Antibody variants against a bacterial 2Fe-2S ferredoxin domain

The target is a bacterial protein containing a 2Fe-2S ferredoxin-type domain. The site lies mostly on its loops, and the binder is an antibody Fv. All structures and outcomes here are computer predictions, with binding judged from a modelled interface and never measured.

Target sequence: MPGTTKVTLILDGEKNDFTMENDSNILDEALSNGIDVPYSCQGGVCLTCIGKVKNGNVEMEENGMLSDDEIDEGLVLTCISKSSSNEIIIDYDDV

Starting Fv: VH: QVQLVQSGAEVKKPGSSVKVSCKASGGNFSRNVFSWVRQAPGQGLEYLGWILAFNDFPKYNEKFKGRVTITADKSTSTAYMELSSLRSEDTAVYYCARLDADGEEDTLLEYWGQGTMVTVSS VL: DVVMTQSPLSLPVTLGQPASISCRSSQSLVDSHGNNLLYWFQQRPGQSPRRLIYKASNRASGVPDRFSGSGSGTDFTLKISRVEAEDVGVYYCMQARVWPLTFGQGTKLEIK

Computed backbone of the complex, before any changes:
Amino acid sequence: MPGTTKVTLILDGEKNDFTMENDSNILDEALSNGIDVPYSCQGGVCLTCIGKVKNGNVEMEENGMLSDDEIDEGLVLTCISKSSSNEIIIDYDDV
Amino acid sequence: QVQLVQSGAEVKKPGSSVKVSCKASGGNFSRNVFSWVRQAPGQGLEYLGWILAFNDFPKYNEKFKGRVTITADKSTSTAYMELSSLRSEDTAVYYCARLDADGEEDTLLEYWGQGTMVTVSS
Amino acid sequence: DVVMTQSPLSLPVTLGQPASISCRSSQSLVDSHGNNLLYWFQQRPGQSPRRLIYKASNRASGVPDRFSGSGSGTDFTLKISRVEAEDVGVYYCMQARVWPLTFGQGTKLEIK
Repeated sequence: MPGTTKVTLILDGEKNDFTMENDSNILDEALSNGIDVPYSCQGGVCLTCIGKVKNGNVEMEENGMLSDDEIDEGLVLTCISKSSSNEIIIDYDDV
Repeated sequence: QVQLVQSGAEVKKPGSSVKVSCKASGGNFSRNVFSWVRQAPGQGLEYLGWILAFNDFPKYNEKFKGRVTITADKSTSTAYMELSSLRSEDTAVYYCARLDADGEEDTLLEYWGQGTMVTVSS
Repeated sequence: DVVMTQSPLSLPVTLGQPASISCRSSQSLVDSHGNNLLYWFQQRPGQSPRRLIYKASNRASGVPDRFSGSGSGTDFTLKISRVEAEDVGVYYCMQARVWPLTFGQGTKLEIK
């Protein structure tokens, strides 16, 4: 069954919480909920949408911008990512 | 309006290094990306790399990895590109370019500096 | 790296006539949002490049409406409906789907 994800975004020292469907794009859902997250190209190649996963798992479209070590460290391009867990915490301030 | 002003032309000997600066004025500087692109005489454009100035997060084209270093100084809104072990093939105009991350629309490579001619000759 | 192939490489055009430049990529430029990450730039003689079109078909600010972009996937076209003297220069396509970002070889537009 399709599920939902509880999302917490840390941005400028503030927590921003919302719920999204697992198949939905993290950046798109944050914007839909009125959260002023950073972005520009929305294709992941400009790095503007970068954050760090502190909890949970994401699926990120491959475009070569992040190395395997950076992905293992938790770096994520939210504009090309979906949730793959029931809860995710992403910190835009810790990159 | 964002304006990008680059440092002046340089003449260098093979084996030396060059450091080109790119100072941005206007616009907003949160999570801004500075790109470096070069163009050899009579040739096309070649992407060197870029840096997310907010957290000093550079990304390099592997063709130049080990010879290129890209940095940024947030306090002066200035990006730098240093190319070491210069060869005659490195003779080119070096451009900085930038996006304005405060916009809702795609601003990738919207703003370009005037270019910096680097000539490598013995 | 993604190879971008432009044709023609040289394009002589009579003033007031249309011009068309083709760009082909070695792989699809469609992202997960359905956008085609293909960009067009103009470089007038002696000047820096100028962005004309972003995401295949969107005109950048200040670009005249005689410029239009189209295409999807691997095949893209830049059109100038009526060429003016100020349009002389080299036109480049660029893909932004996969790092490193790569440019086509350029198409030199000249007035006959």

The site takes in the loops spanning Asp36 to Thr48 and Glu61 to Met65, along with Asp12 and the tail residues Tyr92, Asp93 and Val95. Strands contribute Leu11, Ile50 and Leu75, and a helix contributes Glu70.

Antibody residues carry H: or L: for the heavy or light chain and are numbered sequentially along each, while target residues have no prefix. Each mutant is compared with the parent sequence, the best design so far, and its mutations are dropped unless said to carry forward.

The first mutant combines H:Leu99 to Phe with L:Ala96 to Val. In CDR-H3 the leucine rests on Cys46, and in CDR-L3 the alanine grazes Val45. The mutant is predicted to associate about as readily as the parent sequence. H:Phe99 covers Ser40, Cys46 and Thr48, and L:Val96 sits against Val45, but losses elsewhere, including a hydrogen bond from H:Lys59 to Gly64, may cancel the added packing.

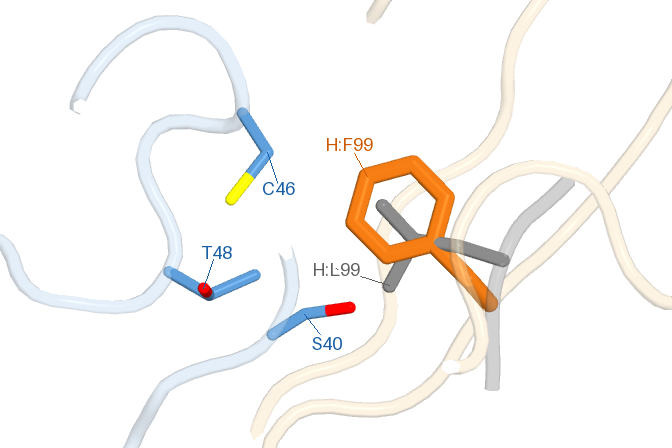
H:Leu99 to Phe beside Ser40, Cys46 and Thr48, with the old side chain gray, the new one orange and target residues blue. Dashes in these pictures mark polar contacts in a single prediction; a bond that most other predictions lack is treated as absent in the text.

Next come H:Arg31 to Tyr and H:Ala101 to Ser. The CDR-H1 arginine lies against Pro38 and hydrogen bonds to the backbones of Thr48, Ile50 and Tyr92, while the CDR-H3 alanine brushes Tyr39 and Thr48. The pair is likely an improvement, and both carry forward. H:Tyr31 keeps Pro38 and bonds to the Asp36 backbone, while H:Ser101 stays peripheral. The pose shifts, bringing H:Leu52 onto Thr48 and H:Phe54 onto Leu11 and Tyr92. This hydrophobic seating may explain the gain, though neither mutation can be credited alone.

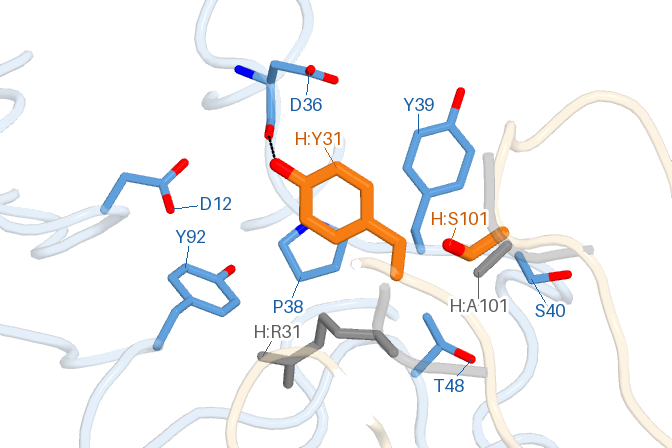
H:Arg31 to Tyr and H:Ala101 to Ser, with Asp36, Pro38, Tyr39 and Thr48.

Consider L:His33 to Asp with L:Val98 to Thr. The CDR-L1 histidine leans on Glu61, and the CDR-L3 valine skims Gly64 and Met65. Predicted binding hardly changes. L:Thr98 keeps the same light contacts, and L:Asp33 puts a like charge near Glu61, perhaps tolerated because solvent screens it.

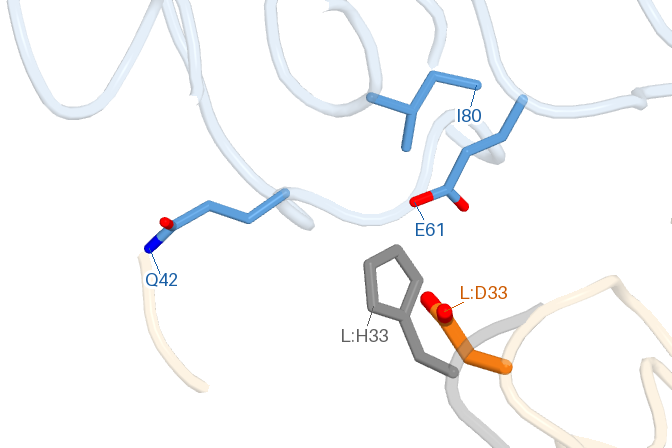
L:His33 to Asp, with Gln42, Glu61 and Ile80.

H:Phe57 to Leu is paired with H:Gly103 to Leu. The CDR-H2 ring packs against Ile50, Leu75 and Val95, while the CDR-H3 glycine just reaches Tyr39 and Ser40. This mutant is predicted to associate far less readily. H:Leu57 only grazes Leu47, Ile50 and Glu70, H:Leu103 finds no lasting contact, and the pose shifts with loss of the H:Tyr31 bond to Asp36. Leucine may be too small to cover the hydrophobic patch, although replacing glycine could also strain CDR-H3.

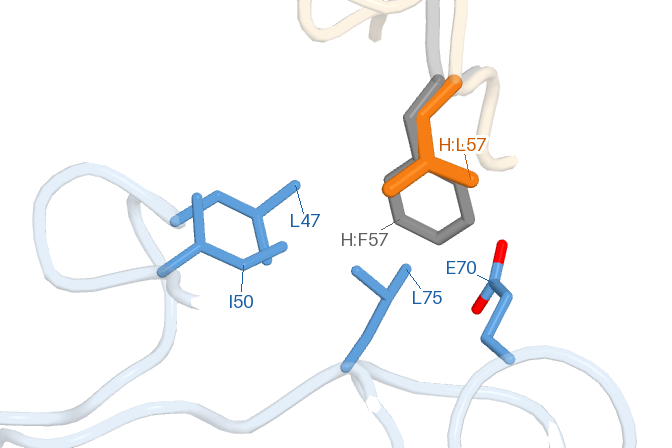
H:Phe57 to Leu near Leu47, Ile50, Glu70 and Leu75, with the old binder laid onto the new pose.

H:Val33 to His and H:Glu105 to Tyr replace a CDR-H1 residue resting on Thr48 and a CDR-H3 residue brushing Ser40. The combination is likely a wash. H:His33 packs against Cys46 and Thr48 and bonds to the Cys46 backbone, while H:Tyr105 has no steady partner. The gain may be offset as H:Tyr31 loses its Asp36 bond and H:Phe54 leaves Leu11 and Tyr92.

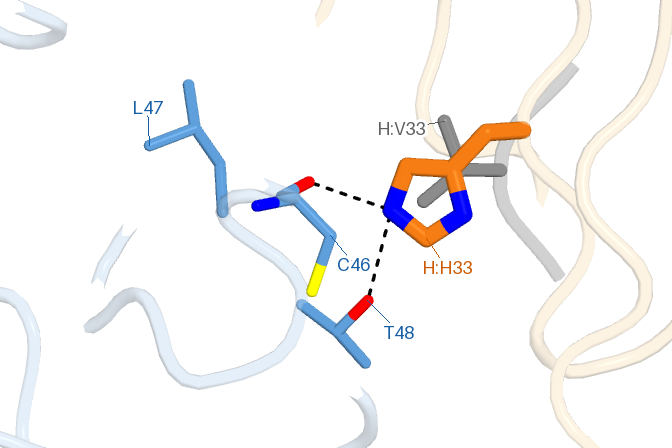
H:Val33 to His, with Cys46, Leu47 and Thr48.

Take H:Pro58 to Ala with H:Leu99 to Glu. The CDR-H2 proline has no steady target contact, and the leucine sits on Cys46. The pair helps predicted binding, and both join the parent sequence. H:Ala58 also stays off the target, and H:Glu99 only lightly meets Ser40 and Thr48. A carboxylate could suit those hydroxyls, or alanine could relax the backbone, but the contacts do not establish a cause.

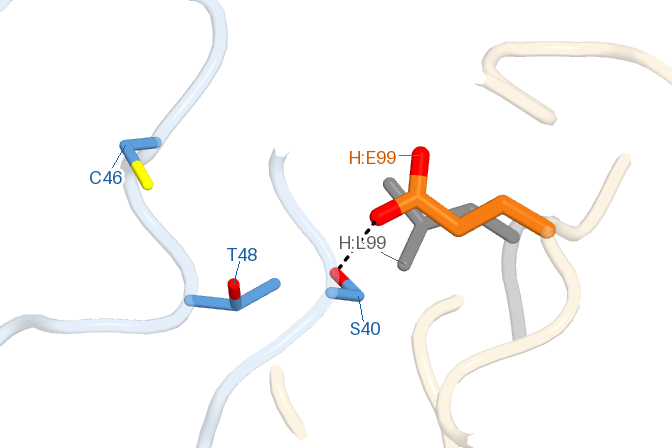
H:Leu99 to Glu, with Ser40, Cys46 and Thr48.

H:Asn55 to His and H:Phe57 to Lys both fall in CDR-H2. The asparagine bonds to the Tyr92 backbone and lies against Asp93 and Val95, and the phenylalanine covers Ile50, Leu75 and Val95. The mutant is expected to associate far less readily than the parent sequence. It cannot be placed reliably on the target, so its contacts are unknown. Disturbing a backbone bond while putting a charge on a hydrophobic patch is a plausible cause.

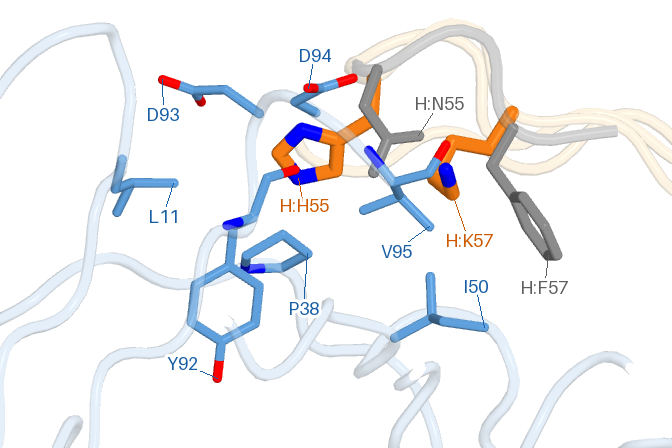
H:Asn55 to His and H:Phe57 to Lys laid onto the earlier pose, near Ile50, Tyr92, Asp93 and Val95.

H:Asn55 to Asp accompanies H:Asp106 to Ser. The asparagine holds the target's tail, and the CDR-H3 aspartate grazes Gln42. This is likely a large setback. H:Asp55 keeps Val95 but loses the Tyr92 bond, H:Ser106 brushes Ser40, and a shift in pose pulls H:Phe54 off Leu11, Asp12 and Tyr92. Aspartate matches asparagine in shape but lacks its amide donor and brings negative charge toward an acidic tail, which probably accounts for much of the loss.

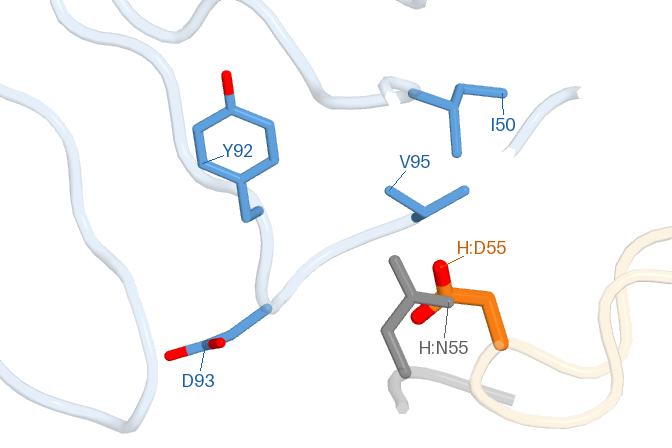
H:Asn55 to Asp, with Ile50, Tyr92, Asp93 and Val95.

Turn to L:Asp31 to Leu and L:Tyr39 to Glu in CDR-L1. The aspartate skims Gly43 and Gly44, and the tyrosine just reaches Val45. Together the mutations hurt predicted binding. L:Leu31 grazes Gly43, Glu62 and Asn63, L:Glu39 makes no lasting contact, and L:Trp99 leaves Leu47, though the heavy chain gains some packing. The tyrosine may support neighboring loops, but the contacts give no clear explanation.

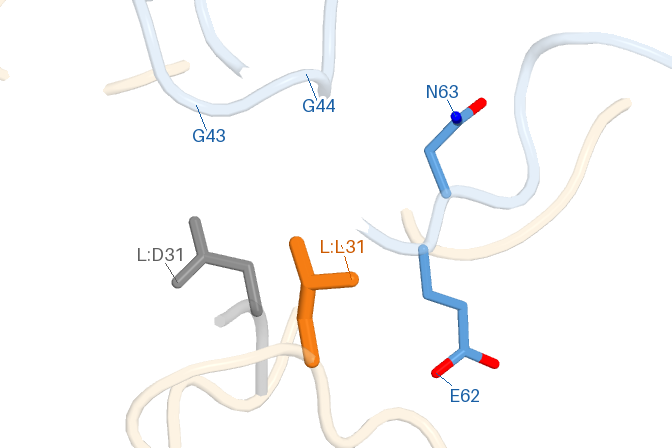
L:Asp31 to Leu, with Gly43, Gly44, Glu62 and Asn63.

H:Val33 to Tyr comes with L:Val98 to His. In the current parent sequence, H:Val33 brushes Thr48 and L:Val98 rests on Gly64. The mutant is predicted to associate less readily. H:Tyr33 only skims Ser40, Cys46 and Thr48, and L:His98 does the same at Gly64 and Met65, although L:Arg97 gains packing on Asn63. Both rings seem to add bulk without a close fit.

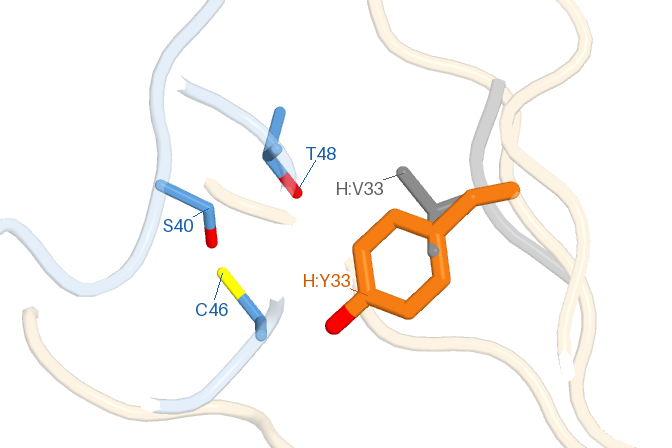
H:Val33 to Tyr, with Ser40, Cys46 and Thr48.

H:Asn55 to Tyr and L:Lys55 to Asn replace the amide bonded to Tyr92 and a CDR-L2 lysine lying against Gly43. The result is likely a major setback, and no dependable pose emerges. A ring may not fit where asparagine meets the tail, though the light chain mutation could contribute.

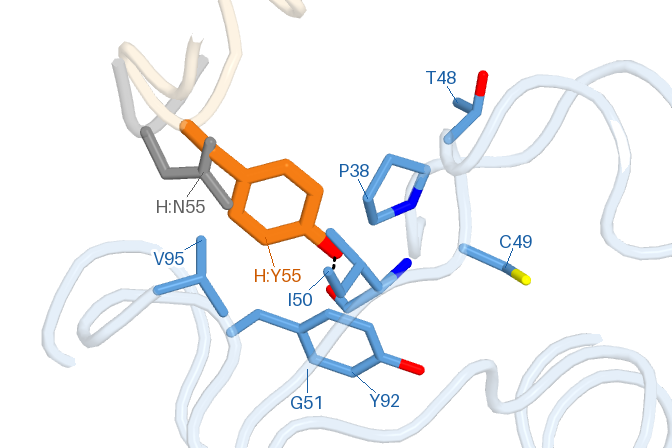
H:Asn55 to Tyr, with Pro38, Ile50, Tyr92 and Val95.

Now consider H:Glu104 to Ala with L:Leu101 to Asp. The CDR-H3 glutamate lightly meets Tyr39 and Gln42, and the CDR-L3 leucine grazes Met65. Predicted binding suffers badly. Neither new residue holds a target contact, and L:Trp99 loses Leu47. Such small changes hardly explain the drop; one possibility is that a charge near the junction of the two chains unsettles CDR-L3.

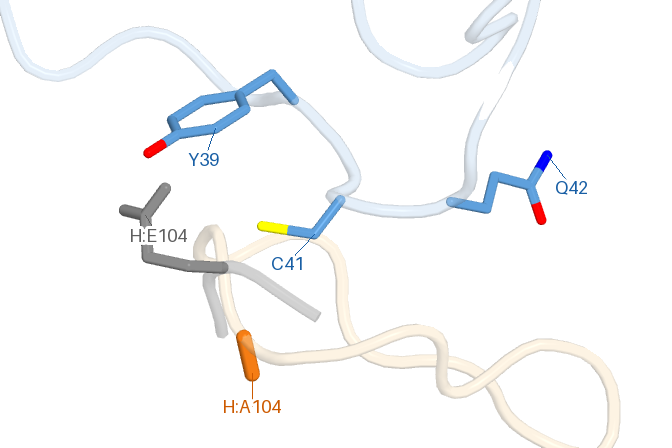
H:Glu104 to Ala, with Tyr39, Cys41 and Gln42.

L:Asp31 to His and L:Asn35 to Gln alter CDR-L1, where the aspartate skims Gly43 and Gly44 and the asparagine has no regular target partner. The mutant is predicted to associate about as readily as the parent sequence. L:His31 brushes Gly43, Glu62 and Ile80, and L:Gln35 settles against Gly43, which apparently offers too little surface to matter.

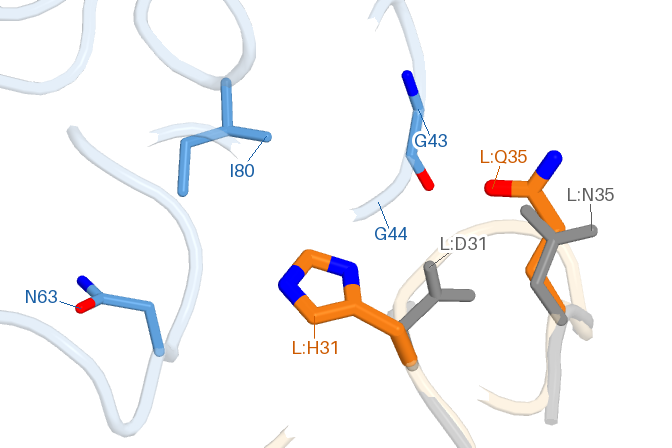
L:Asp31 to His and L:Asn35 to Gln, with Gly43, Gly44, Asn63 and Ile80.

H:Tyr31 to Arg restores the starting residue, alongside H:Phe54 to Ala. The tyrosine bonds to Asp36 and covers Val37 and Pro38, while the CDR-H2 phenylalanine lies against Leu11, Asp12, Pro38 and Tyr92. This is likely a severe setback. H:Arg31 retains only Pro38, H:Ala54 has no steady contact, and L:Trp99 loses Leu47. Removing both rings around Pro38 is the probable cause, with their shares unresolved.

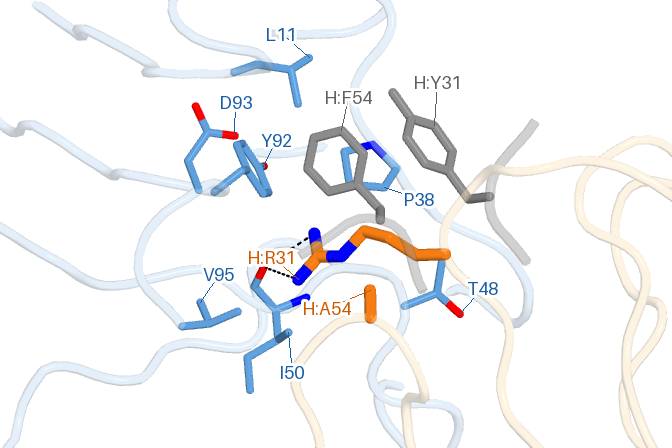
H:Tyr31 to Arg and H:Phe54 to Ala, with Leu11, Pro38 and Tyr92.

Take next H:Lys59 to Glu with L:Val98 to Ile. The CDR-H2 lysine lies along Leu47, bonds to the Met65 backbone and forms a salt bridge with Glu70; the valine rests on Gly64. The pair greatly hurts modelled binding. H:Glu59 loses those interactions and faces Glu70 with a like charge, while L:Ile98 packs against Asn63. Charge reversal seems a likelier cause than the conservative light chain swap.

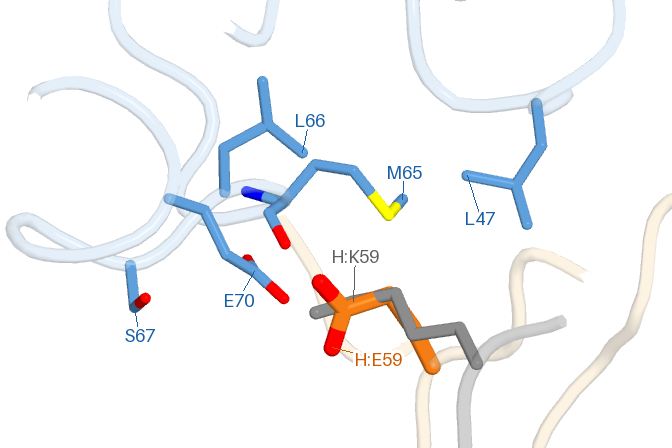
H:Lys59 to Glu, with Leu47, Met65 and Glu70.

H:Asn55 to Trp is combined with L:Tyr39 to Met. The asparagine engages Tyr92, Asp93 and Val95, and the tyrosine grazes Val45. The mutant is expected to associate far less readily, and its position on the target is uncertain. The indole is probably too large, although the second mutation prevents a firm assignment.

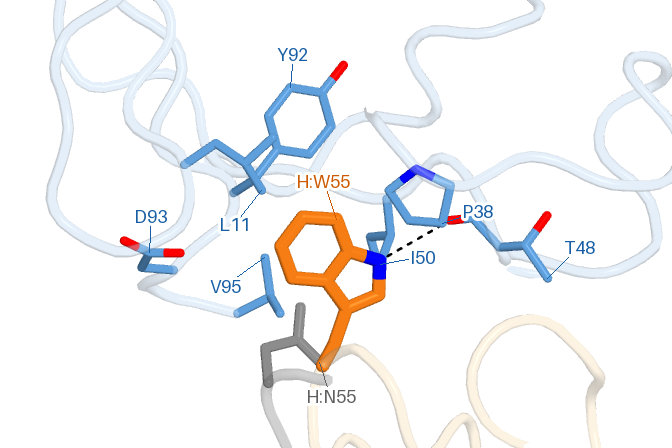
H:Asn55 to Trp, with Ile50, Tyr92, Asp93 and Val95.

H:Val33 to Gly is paired with L:Arg97 to Trp. The valine brushes Thr48, and the CDR-L3 arginine skims the loop from Glu62 through Met65. This is likely an improvement, and both carry forward. L:Trp97 packs against Val45 and Asn63 and makes a backbone-to-backbone hydrogen bond with Gly64. H:Gly33 still grazes Thr48, while H:Glu99 gains packing on Ser40 and L:His33 on Glu61. The indole may bridge the two target loops and glycine may make room nearby, but neither effect is isolated.

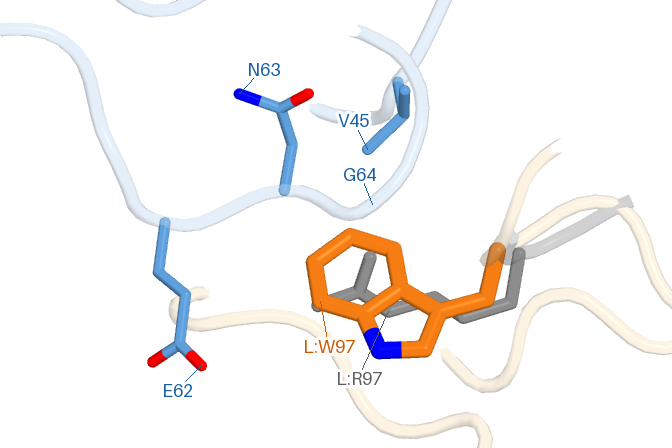
L:Arg97 to Trp, with Val45, Glu62, Asn63 and Gly64.

Consider L:His33 to Gln with L:Lys55 to Tyr. The histidine now leans on and hydrogen bonds to Glu61, and the lysine bonds to the Gln42 backbone. Predicted binding stays about the same. L:Gln33 only brushes Gly43 and Glu61, and L:Tyr55 grazes Gly44, while L:Ser32 gains packing on Glu61. The lost bonds may be worth little in competition with water.

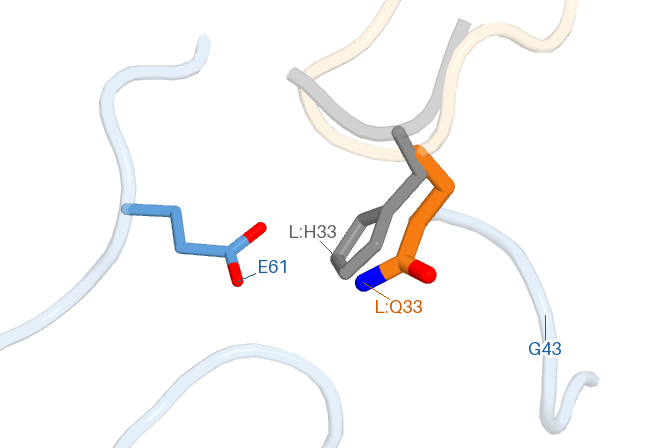
L:His33 to Gln, with Gly43 and Glu61.

The best design overall carries H:Arg31 to Tyr, H:Val33 to Gly, H:Pro58 to Ala, H:Leu99 to Glu, H:Ala101 to Ser and L:Arg97 to Trp. Its predicted binding is far better than that of the start, and its interface is modelled with confidence.

Final Fv: VH: QVQLVQSGAEVKKPGSSVKVSCKASGGNFSYNGFSWVRQAPGQGLEYLGWILAFNDFAKYNEKFKGRVTITADKSTSTAYMELSSLRSEDTAVYYCAREDSDGEEDTLLEYWGQGTMVTVSS VL: DVVMTQSPLSLPVTLGQPASISCRSSQSLVDSHGNNLLYWFQQRPGQSPRRLIYKASNRASGVPDRFSGSGSGTDFTLKISRVEAEDVGVYYCMQAWVWPLTFGQGTKLEIK

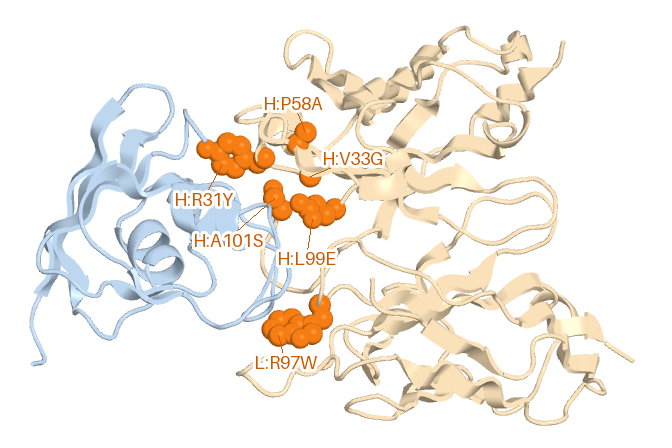
The final complex, with the target pale blue, the binder pale orange and side chains that differ from the start as orange spheres.

The predictions favor aromatic side chains over the hydrophobic parts of this site, though paired mutations make each single-position preference an inference. H:Tyr31 and H:Phe54 flank Pro38, with the latter reaching Leu11 and Tyr92, and H:Phe57 covers Ile50, Leu75 and Val95. L:Trp97 and L:Trp99 cover Val45, Leu47 and Met65 between them, and both bond to the Gly64 backbone. H:Trp50 and H:Leu52 pack around Thr48, but like L:Trp99 they are untested by mutation.

The favored polar groups are a small neutral amide at H:55 for the Tyr92 backbone, a lysine at H:59 for Glu70 and the Met65 backbone, and a glutamate at H:99, which hydrogen bonds to Ser40 and Thr48 in the final model. Glycine at H:33 accompanies a gain, although histidine is tolerated in an earlier parent sequence. L:33 appears permissive, and L:55 accepts tyrosine.

The predictions argue most consistently against replacing H:Asn55, since mutants with His, Asp, Tyr or Trp there all fall far behind. They also disfavor removing the rings at H:31, H:54 and H:57, placing an acid opposite Glu70 and, less certainly, putting acids at L:39 or L:101, where slight target contact is no guarantee that a residue is free to change.